# Side-chain swaps in a nanobody against a DUF1653 domain

A surface that mixes carboxylates with hydrophobic groups poses a chemical problem: a binder must cover the nonpolar parts without leaving nearby charges short of partners. The target here, a DUF1653 domain-containing protein from an unclassified Caudoviricetes phage, presented such a surface to a nanobody (VHH). All structures and binding changes were computed, and none was measured experimentally.

Target sequence: MTCDYRDYTNYPHRVGDVYRLGESEDAWYYILAMVEGDPVNDDWLKYALISLNGGNRWVEPITLDRDSERPCDALSEEEFSALVGHEEREAFVKVPGKLYFSPLH

Starting nanobody: QVQLQESGGGLVQAGGSLRLSCAGSGRMSSIRSMAWFRQAPGKEREFVSSIYLEENVPVYRDSVKGRFTIARDNAANAVYLQMNSLKPEDTAVYYCAAFDRYTRATYWGQGTQVTVSS

Residues were numbered sequentially along each chain, without an antibody numbering scheme. The site combined the target's Leu21, Trp28 and Trp58 with its acidic Glu60, Glu87, Glu88 and Glu90. Every swap was made in the binder, on the best design so far.

## Glu55Pro/Phe99Tyr/Thr106Arg

Glu55 in CDR2 lay against the target's Leu21 and Trp28 and hydrogen-bonded to Trp28 and Tyr30. In CDR3, Phe99 touched the target's Trp58, Val59, Gly85 and Glu88, and Thr106 touched its Glu87. Placed in the starting design, the swaps shifted predicted binding favorably, and all were carried forward.

The binder changed position. Pro55 kept the nonpolar contacts without the hydrogen bonds, Tyr99 made no lasting contact, and Arg106 formed a salt bridge with the target's Glu87. Binder Arg32 moved to the target's Glu60 and Val84 backbone, while binder Tyr52 lost its hydrogen bond to the target's Glu88. Added positive charge plausibly suited this acidic site, although no swap was isolated.

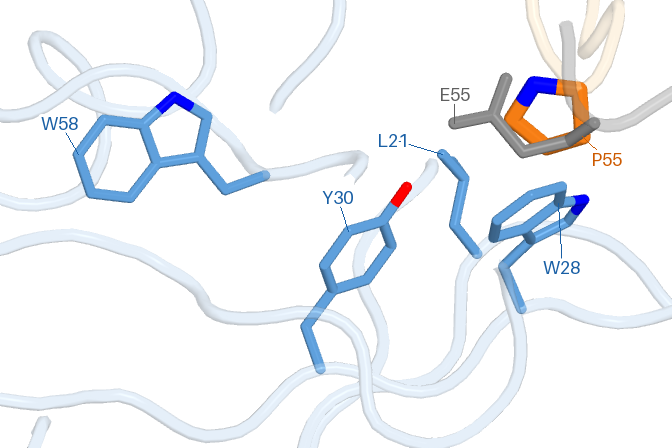
Glu55Pro near target Leu21, Trp28, Tyr30 and Trp58, with the old side chain gray, the new one orange and target residues blue. Each close-up shows one of several predicted models, with close polar atoms joined by dashes; the text goes by what most predictions agree on, which may be fewer bonds.

## Ala35His/Tyr52Phe/Val57Ala

Ala35 in CDR1 had no regular partner. In CDR2, Tyr52 contacted the target's Leu21, Glu88 and Phe92, and Val57 its Leu21 and Gly22. This combination greatly weakened the predicted interaction and was discarded. No reliable complex emerged to inspect. Shortening Val57 may have uncovered the leucine, but the other swaps could also have contributed.

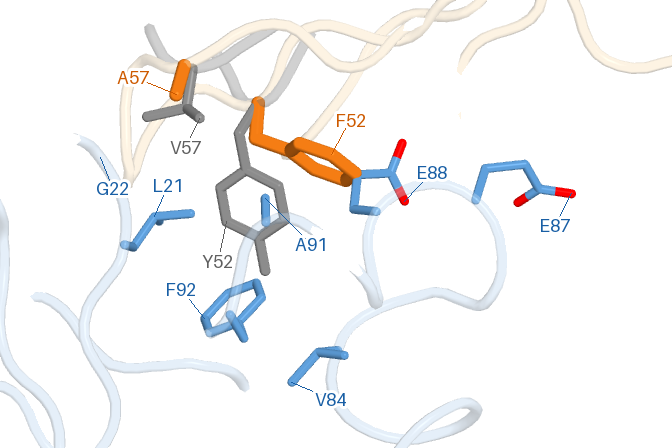
Tyr52Phe and Val57Ala, laid onto the earlier pose, near target Leu21, Gly22, Glu88 and Phe92.

## Val59Ile/Tyr102Asn

Binder Val59 in CDR2 rested on the target's Glu90, while Tyr102 in CDR3 made no persistent contact. With these swaps, the binder was predicted to grip much less well, and neither was kept. Its placement became uncertain, and the earlier contacts offered little explanation for so large a loss.

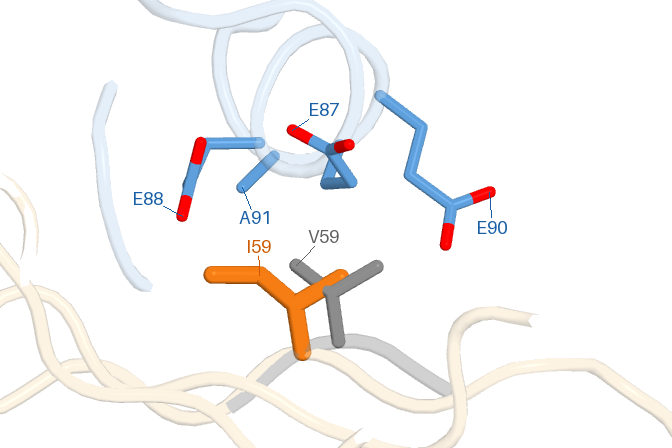
Val59Ile near target Glu87, Glu88, Glu90 and Ala91.

## Ala35His/Asn56Pro

Neither Ala35 nor the binder's CDR2 Asn56 consistently touched the target. Given these swaps, expected binding was about the same, and the best design so far stood. Pro56 stayed out of contact. His35 hydrogen-bonded to the target's Glu88, but binder Ser33 lost its own bond to that residue. Binder Tyr52 also gained a bond to the target backbone as Arg104 lost one, so the exchanges may have cancelled.

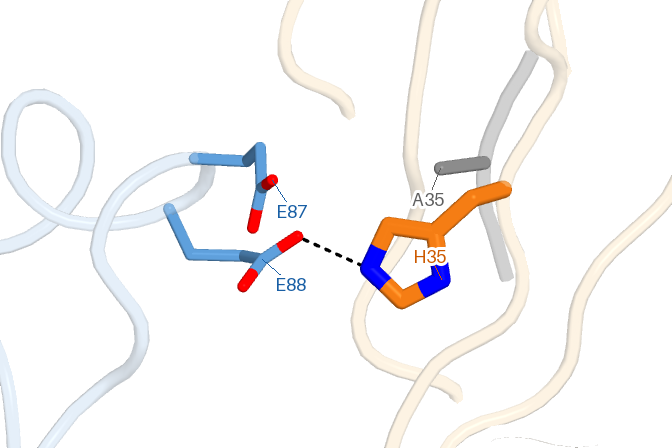
Ala35His near target Glu87 and Glu88.

## Ser30Asn/Ala35His/Tyr102Ile

Ser30 in CDR1, like Ala35 and Tyr102, had no stable target partner. The variant was computed to be a far poorer binder and was dropped. It had no dependable pose, and lost contacts could not account for that. Since His35 had been tolerated in the preceding variant, suspicion fell on the other swaps or their combination.

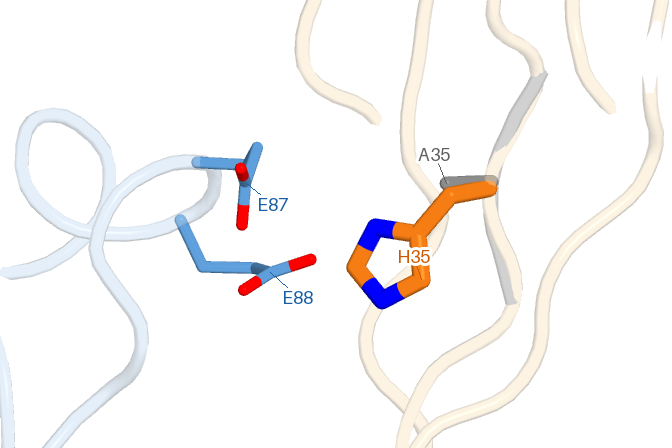
Ala35His, laid onto the earlier pose, near target Glu87 and Glu88.

## Ser33Asn/Ser50Ile/Tyr52Met

Ser33 in CDR1 and Ser50 in CDR2 both hydrogen-bonded to the target's Glu88, which binder Tyr52 also touched. The effect on predicted binding was strongly detrimental, and the swaps were rejected. No convincing arrangement was found. Isoleucine has no hydroxyl and asparagine is bulkier than serine, so the carboxylate may have lost its close-fitting partners.

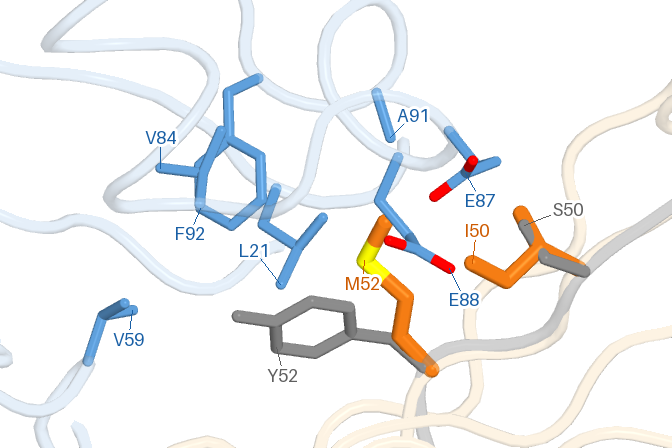
Tyr52Met and Ser50Ile, laid onto the earlier pose, near target Leu21, Glu88 and Phe92.

## Arg101His/Tyr102Asn

Arg101 in CDR3 formed a salt bridge with the target's Glu60, while neighboring Tyr102 had no steady partner. In the best design so far, these swaps shifted predicted binding sharply for the worse and were not retained. The pose was unresolved. Histidine, shorter and mostly uncharged, would replace arginine poorly, but every Tyr102 replacement had also accompanied a large loss.

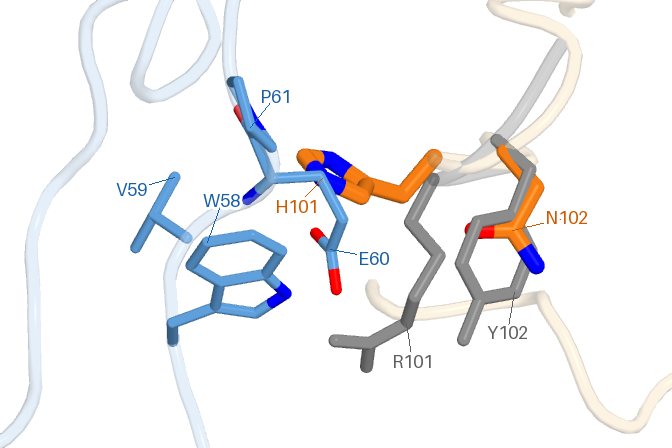
Arg101His and Tyr102Asn, laid onto the earlier pose, near target Trp58, Val59, Glu60 and Pro61.

## Arg32Gln/Tyr52Phe/Arg106Thr

Arg32 in CDR1 engaged the target's Glu60 and Val84 backbone, Tyr52 covered its Leu21, Glu88 and Phe92, and Arg106 paired with its Glu87. The set greatly weakened the modelled interaction and was abandoned. No trustworthy complex remained, perhaps because both arginines were removed from an acidic interface at once.

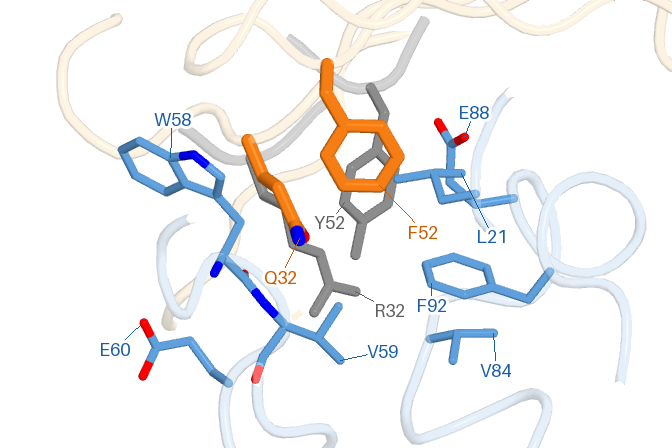
Tyr52Phe and Arg32Gln near target Leu21, Glu60, Val84, Glu88 and Phe92.

## Arg101Lys/Arg106Asp

These arginines formed salt bridges with the target's Glu60 and Glu87, respectively. With the swaps, the predicted grip was far weaker, and both arginines stayed. The binder could not be placed reliably. Asp106 would probably repel the target's Glu87, so the variant said little about whether lysine alone could serve at position 101.

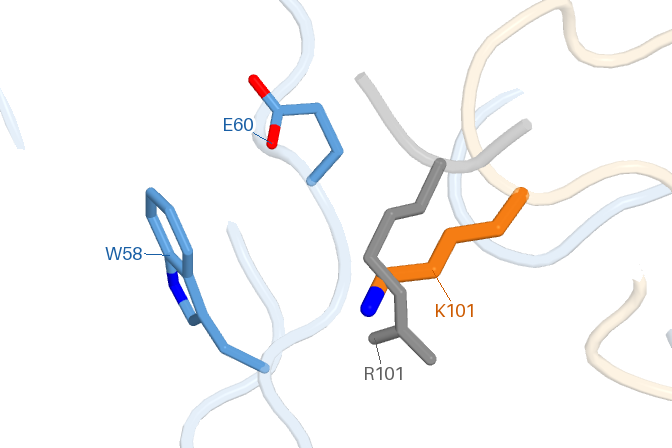
Arg101Lys near target Trp58 and Glu60.

## Ser50Thr/Arg101Met

Ser50 hydrogen-bonded to the target's Glu88, and Arg101 paired with its Glu60. Given this pair of swaps, expected binding was greatly diminished, and neither went forward. The geometry was uncertain. Methionine removed a charge, while threonine kept the hydroxyl but added a methyl group that might crowd the glutamate.

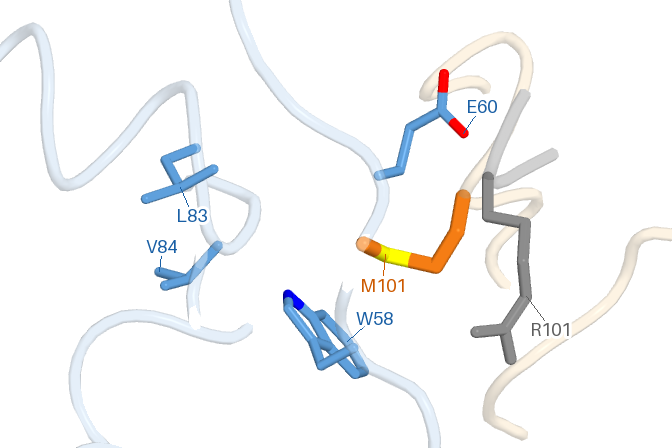
Arg101Met near target Trp58, Glu60, Leu83 and Val84.

## Arg32Asp/Tyr52Pro

Arg32 bound the target's Glu60 and Val84 backbone, while the Tyr52 ring lay against its Leu21, Glu88 and Phe92. This was probably a much worse binder, by prediction, and was set aside. No credible pose was obtained. Charge reversal near a glutamate, loss of the aromatic ring and backbone strain from proline were all possible causes.

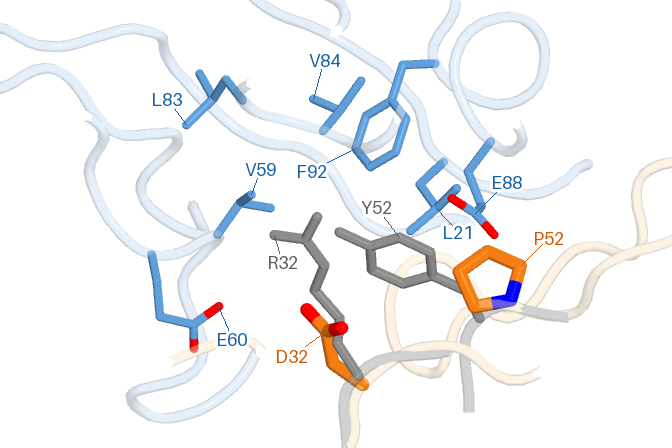
Tyr52Pro and Arg32Asp, laid onto the earlier pose, near target Leu21, Glu60, Val84, Glu88 and Phe92.

## Tyr52Met/Arg104Asn

Tyr52 touched the target's Leu21, Glu88 and Phe92, and Arg104 in CDR3 hydrogen-bonded to the backbone of its Glu60, Pro61 and Ala82. The effect on computed binding was detrimental, and the swaps were not adopted.

Met52 reached the target's Leu21, Trp58 and Glu88 but not Phe92, and Asn104 only grazed its Val59 and Glu60. Binder Arg32 switched to the target's Glu88, which lost its bond to binder Ser50. Asparagine was probably too short to bridge the backbone groups, although Met52 may have shared responsibility.

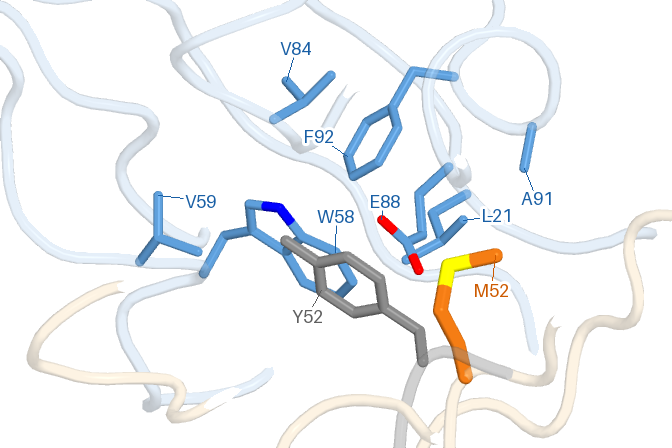
Tyr52Met near target Leu21, Trp58, Glu88 and Phe92.

## Tyr52Phe/Arg104Tyr

Tyr52 again started beside the target's Leu21, Glu88 and Phe92, with Arg104 bonded to the target backbone. These swaps moved predicted binding steeply downward, leaving the best design so far unchanged. No pose was well supported. A tyrosine at 104 was unlikely to reproduce the spread of hydrogen bonds that a guanidinium group can donate.

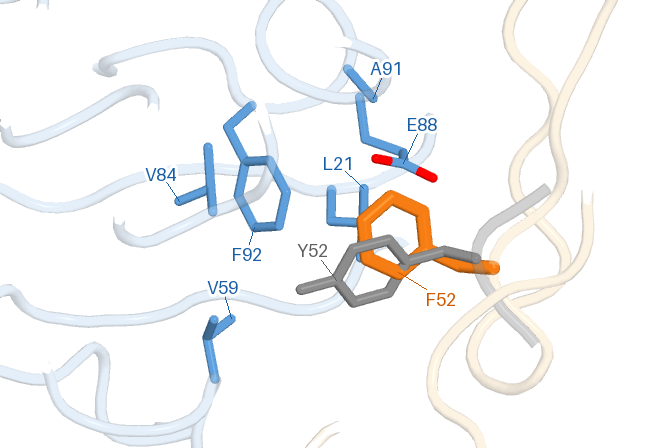
Tyr52Phe near target Leu21, Glu88, Ala91 and Phe92.

## Arg32Tyr/Tyr52Leu/Arg104Tyr

Both arginines hydrogen-bonded to the target backbone, Arg32 also paired with its Glu60, and Tyr52 covered its Leu21 and Phe92. The combination markedly weakened the predicted interaction and was rejected. The complex was poorly defined, consistent with losing charges, hydrogen-bond donors and the ring at 52 together.

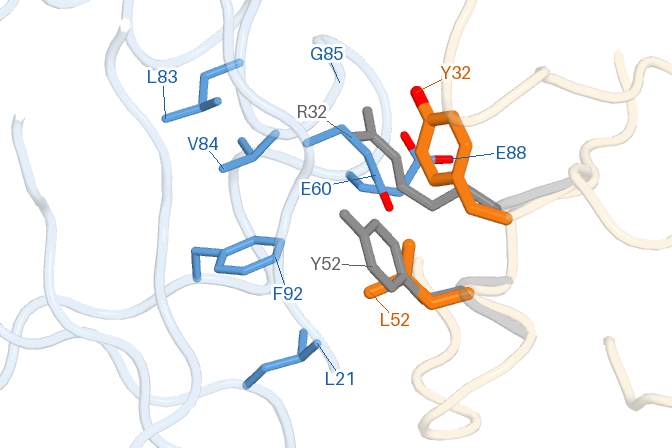
Tyr52Leu and Arg32Tyr, laid onto the earlier pose, near target Leu21, Glu60, Val84, Glu88 and Phe92.

## Ser30Asn/Tyr52Phe

Ser30 made no sustained contact, and Tyr52 touched the target's Leu21, Glu88 and Phe92. With these swaps, the binder was predicted to grip far better, and the variant became the best design so far.

Asn30 remained out of contact, while Phe52 kept the ring's partners and added the target's Ala91. Binder Arg32 moved its salt bridge to the target's Glu88, binder Arg104 gained a bond to the target's Leu83 backbone, and binder Arg101 released the target's Glu60. Removing the hydroxyl may have let the ring settle into a largely nonpolar patch. If so, the earlier Phe52 variants suffered from their accompanying swaps, but a contribution from Asn30 could not be excluded.

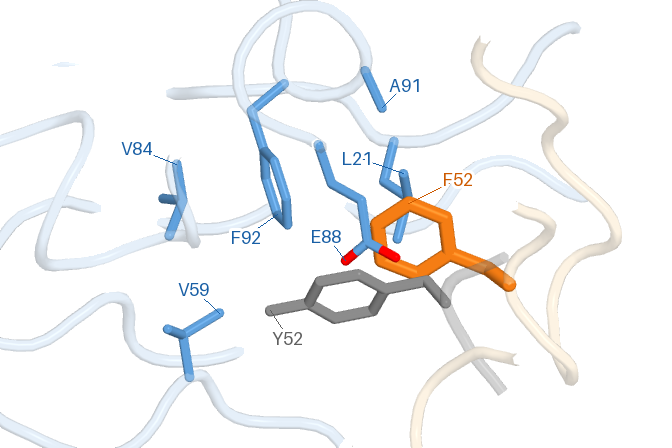
Tyr52Phe near target Leu21, Glu88, Ala91 and Phe92.

## Phe52Tyr/Val59Ala

Phe52 contacted the target's Leu21, Glu88, Ala91 and Phe92, and binder Val59 lay against its Glu88 and Glu90. Given these swaps, expected binding was severely diminished, and both were discarded. No reliable pose was recovered. The restored hydroxyl may have undone the preceding gain, and alanine would cover less of the glutamate side chains.

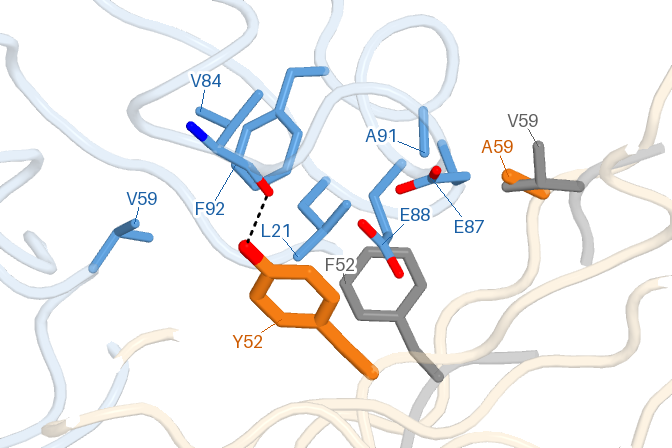
Phe52Tyr and Val59Ala near target Leu21, Glu88, Ala91 and Phe92.

## The resulting design

The best design overall carried Ser30Asn/Tyr52Phe/Glu55Pro/Phe99Tyr/Thr106Arg. It was predicted to bind far better than the starting nanobody, with moderate confidence in the modelled interface.

Final nanobody: QVQLQESGGGLVQAGGSLRLSCAGSGRMSNIRSMAWFRQAPGKEREFVSSIFLEPNVPVYRDSVKGRFTIARDNAANAVYLQMNSLKPEDTAVYYCAAYDRYTRARYWGQGTQVTVSS

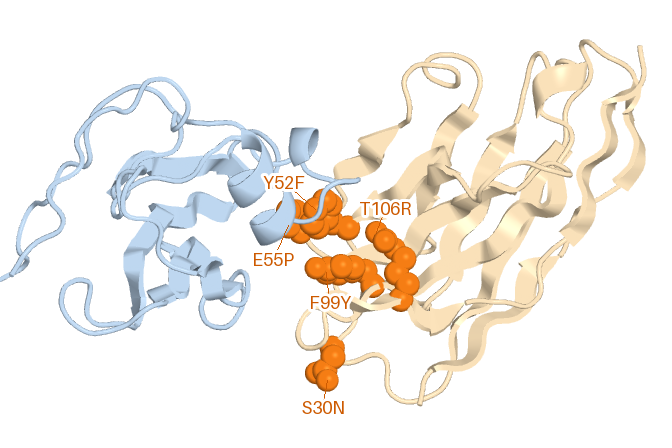
The whole final complex, with the target pale blue, the binder pale orange and side chains that differ from the start as orange spheres.

## What the predictions favored at this site

The predictions favored nonpolar CDR2 side chains over the target's hydrophobic patch: Phe52 against Leu21, Ala91 and Phe92, Pro55 against Leu21 and Trp28, and Val57 against Leu21.

Around that patch, they favored positive charges and hydrogen-bond donors. The target's Glu88 was held by binder Arg32 and the small hydroxyl-bearing Ser33 and Ser50, with binder Val59 alongside. The target's Glu87 paired with binder Arg106 and touched framework Phe37 and Phe47, while its Glu90 paired with framework Lys65. Binder Arg104 supplied the reach to bond with the backbone of the target's Glu60, Ala82 and Leu83. A salt bridge to the target's Glu60 appeared dispensable.

The predictions disfavored variants that replaced binder arginines 32, 101, 104 or 106, including those that put aspartate near the target's glutamates. They also disfavored variants that enlarged Ser33 or Ser50, removed the aromatic ring at 52, or altered binder Val57, Val59 or Tyr102. Because swaps were always combined, these preferences remained inferences, and a residue present in a poor variant could still belong in a better one.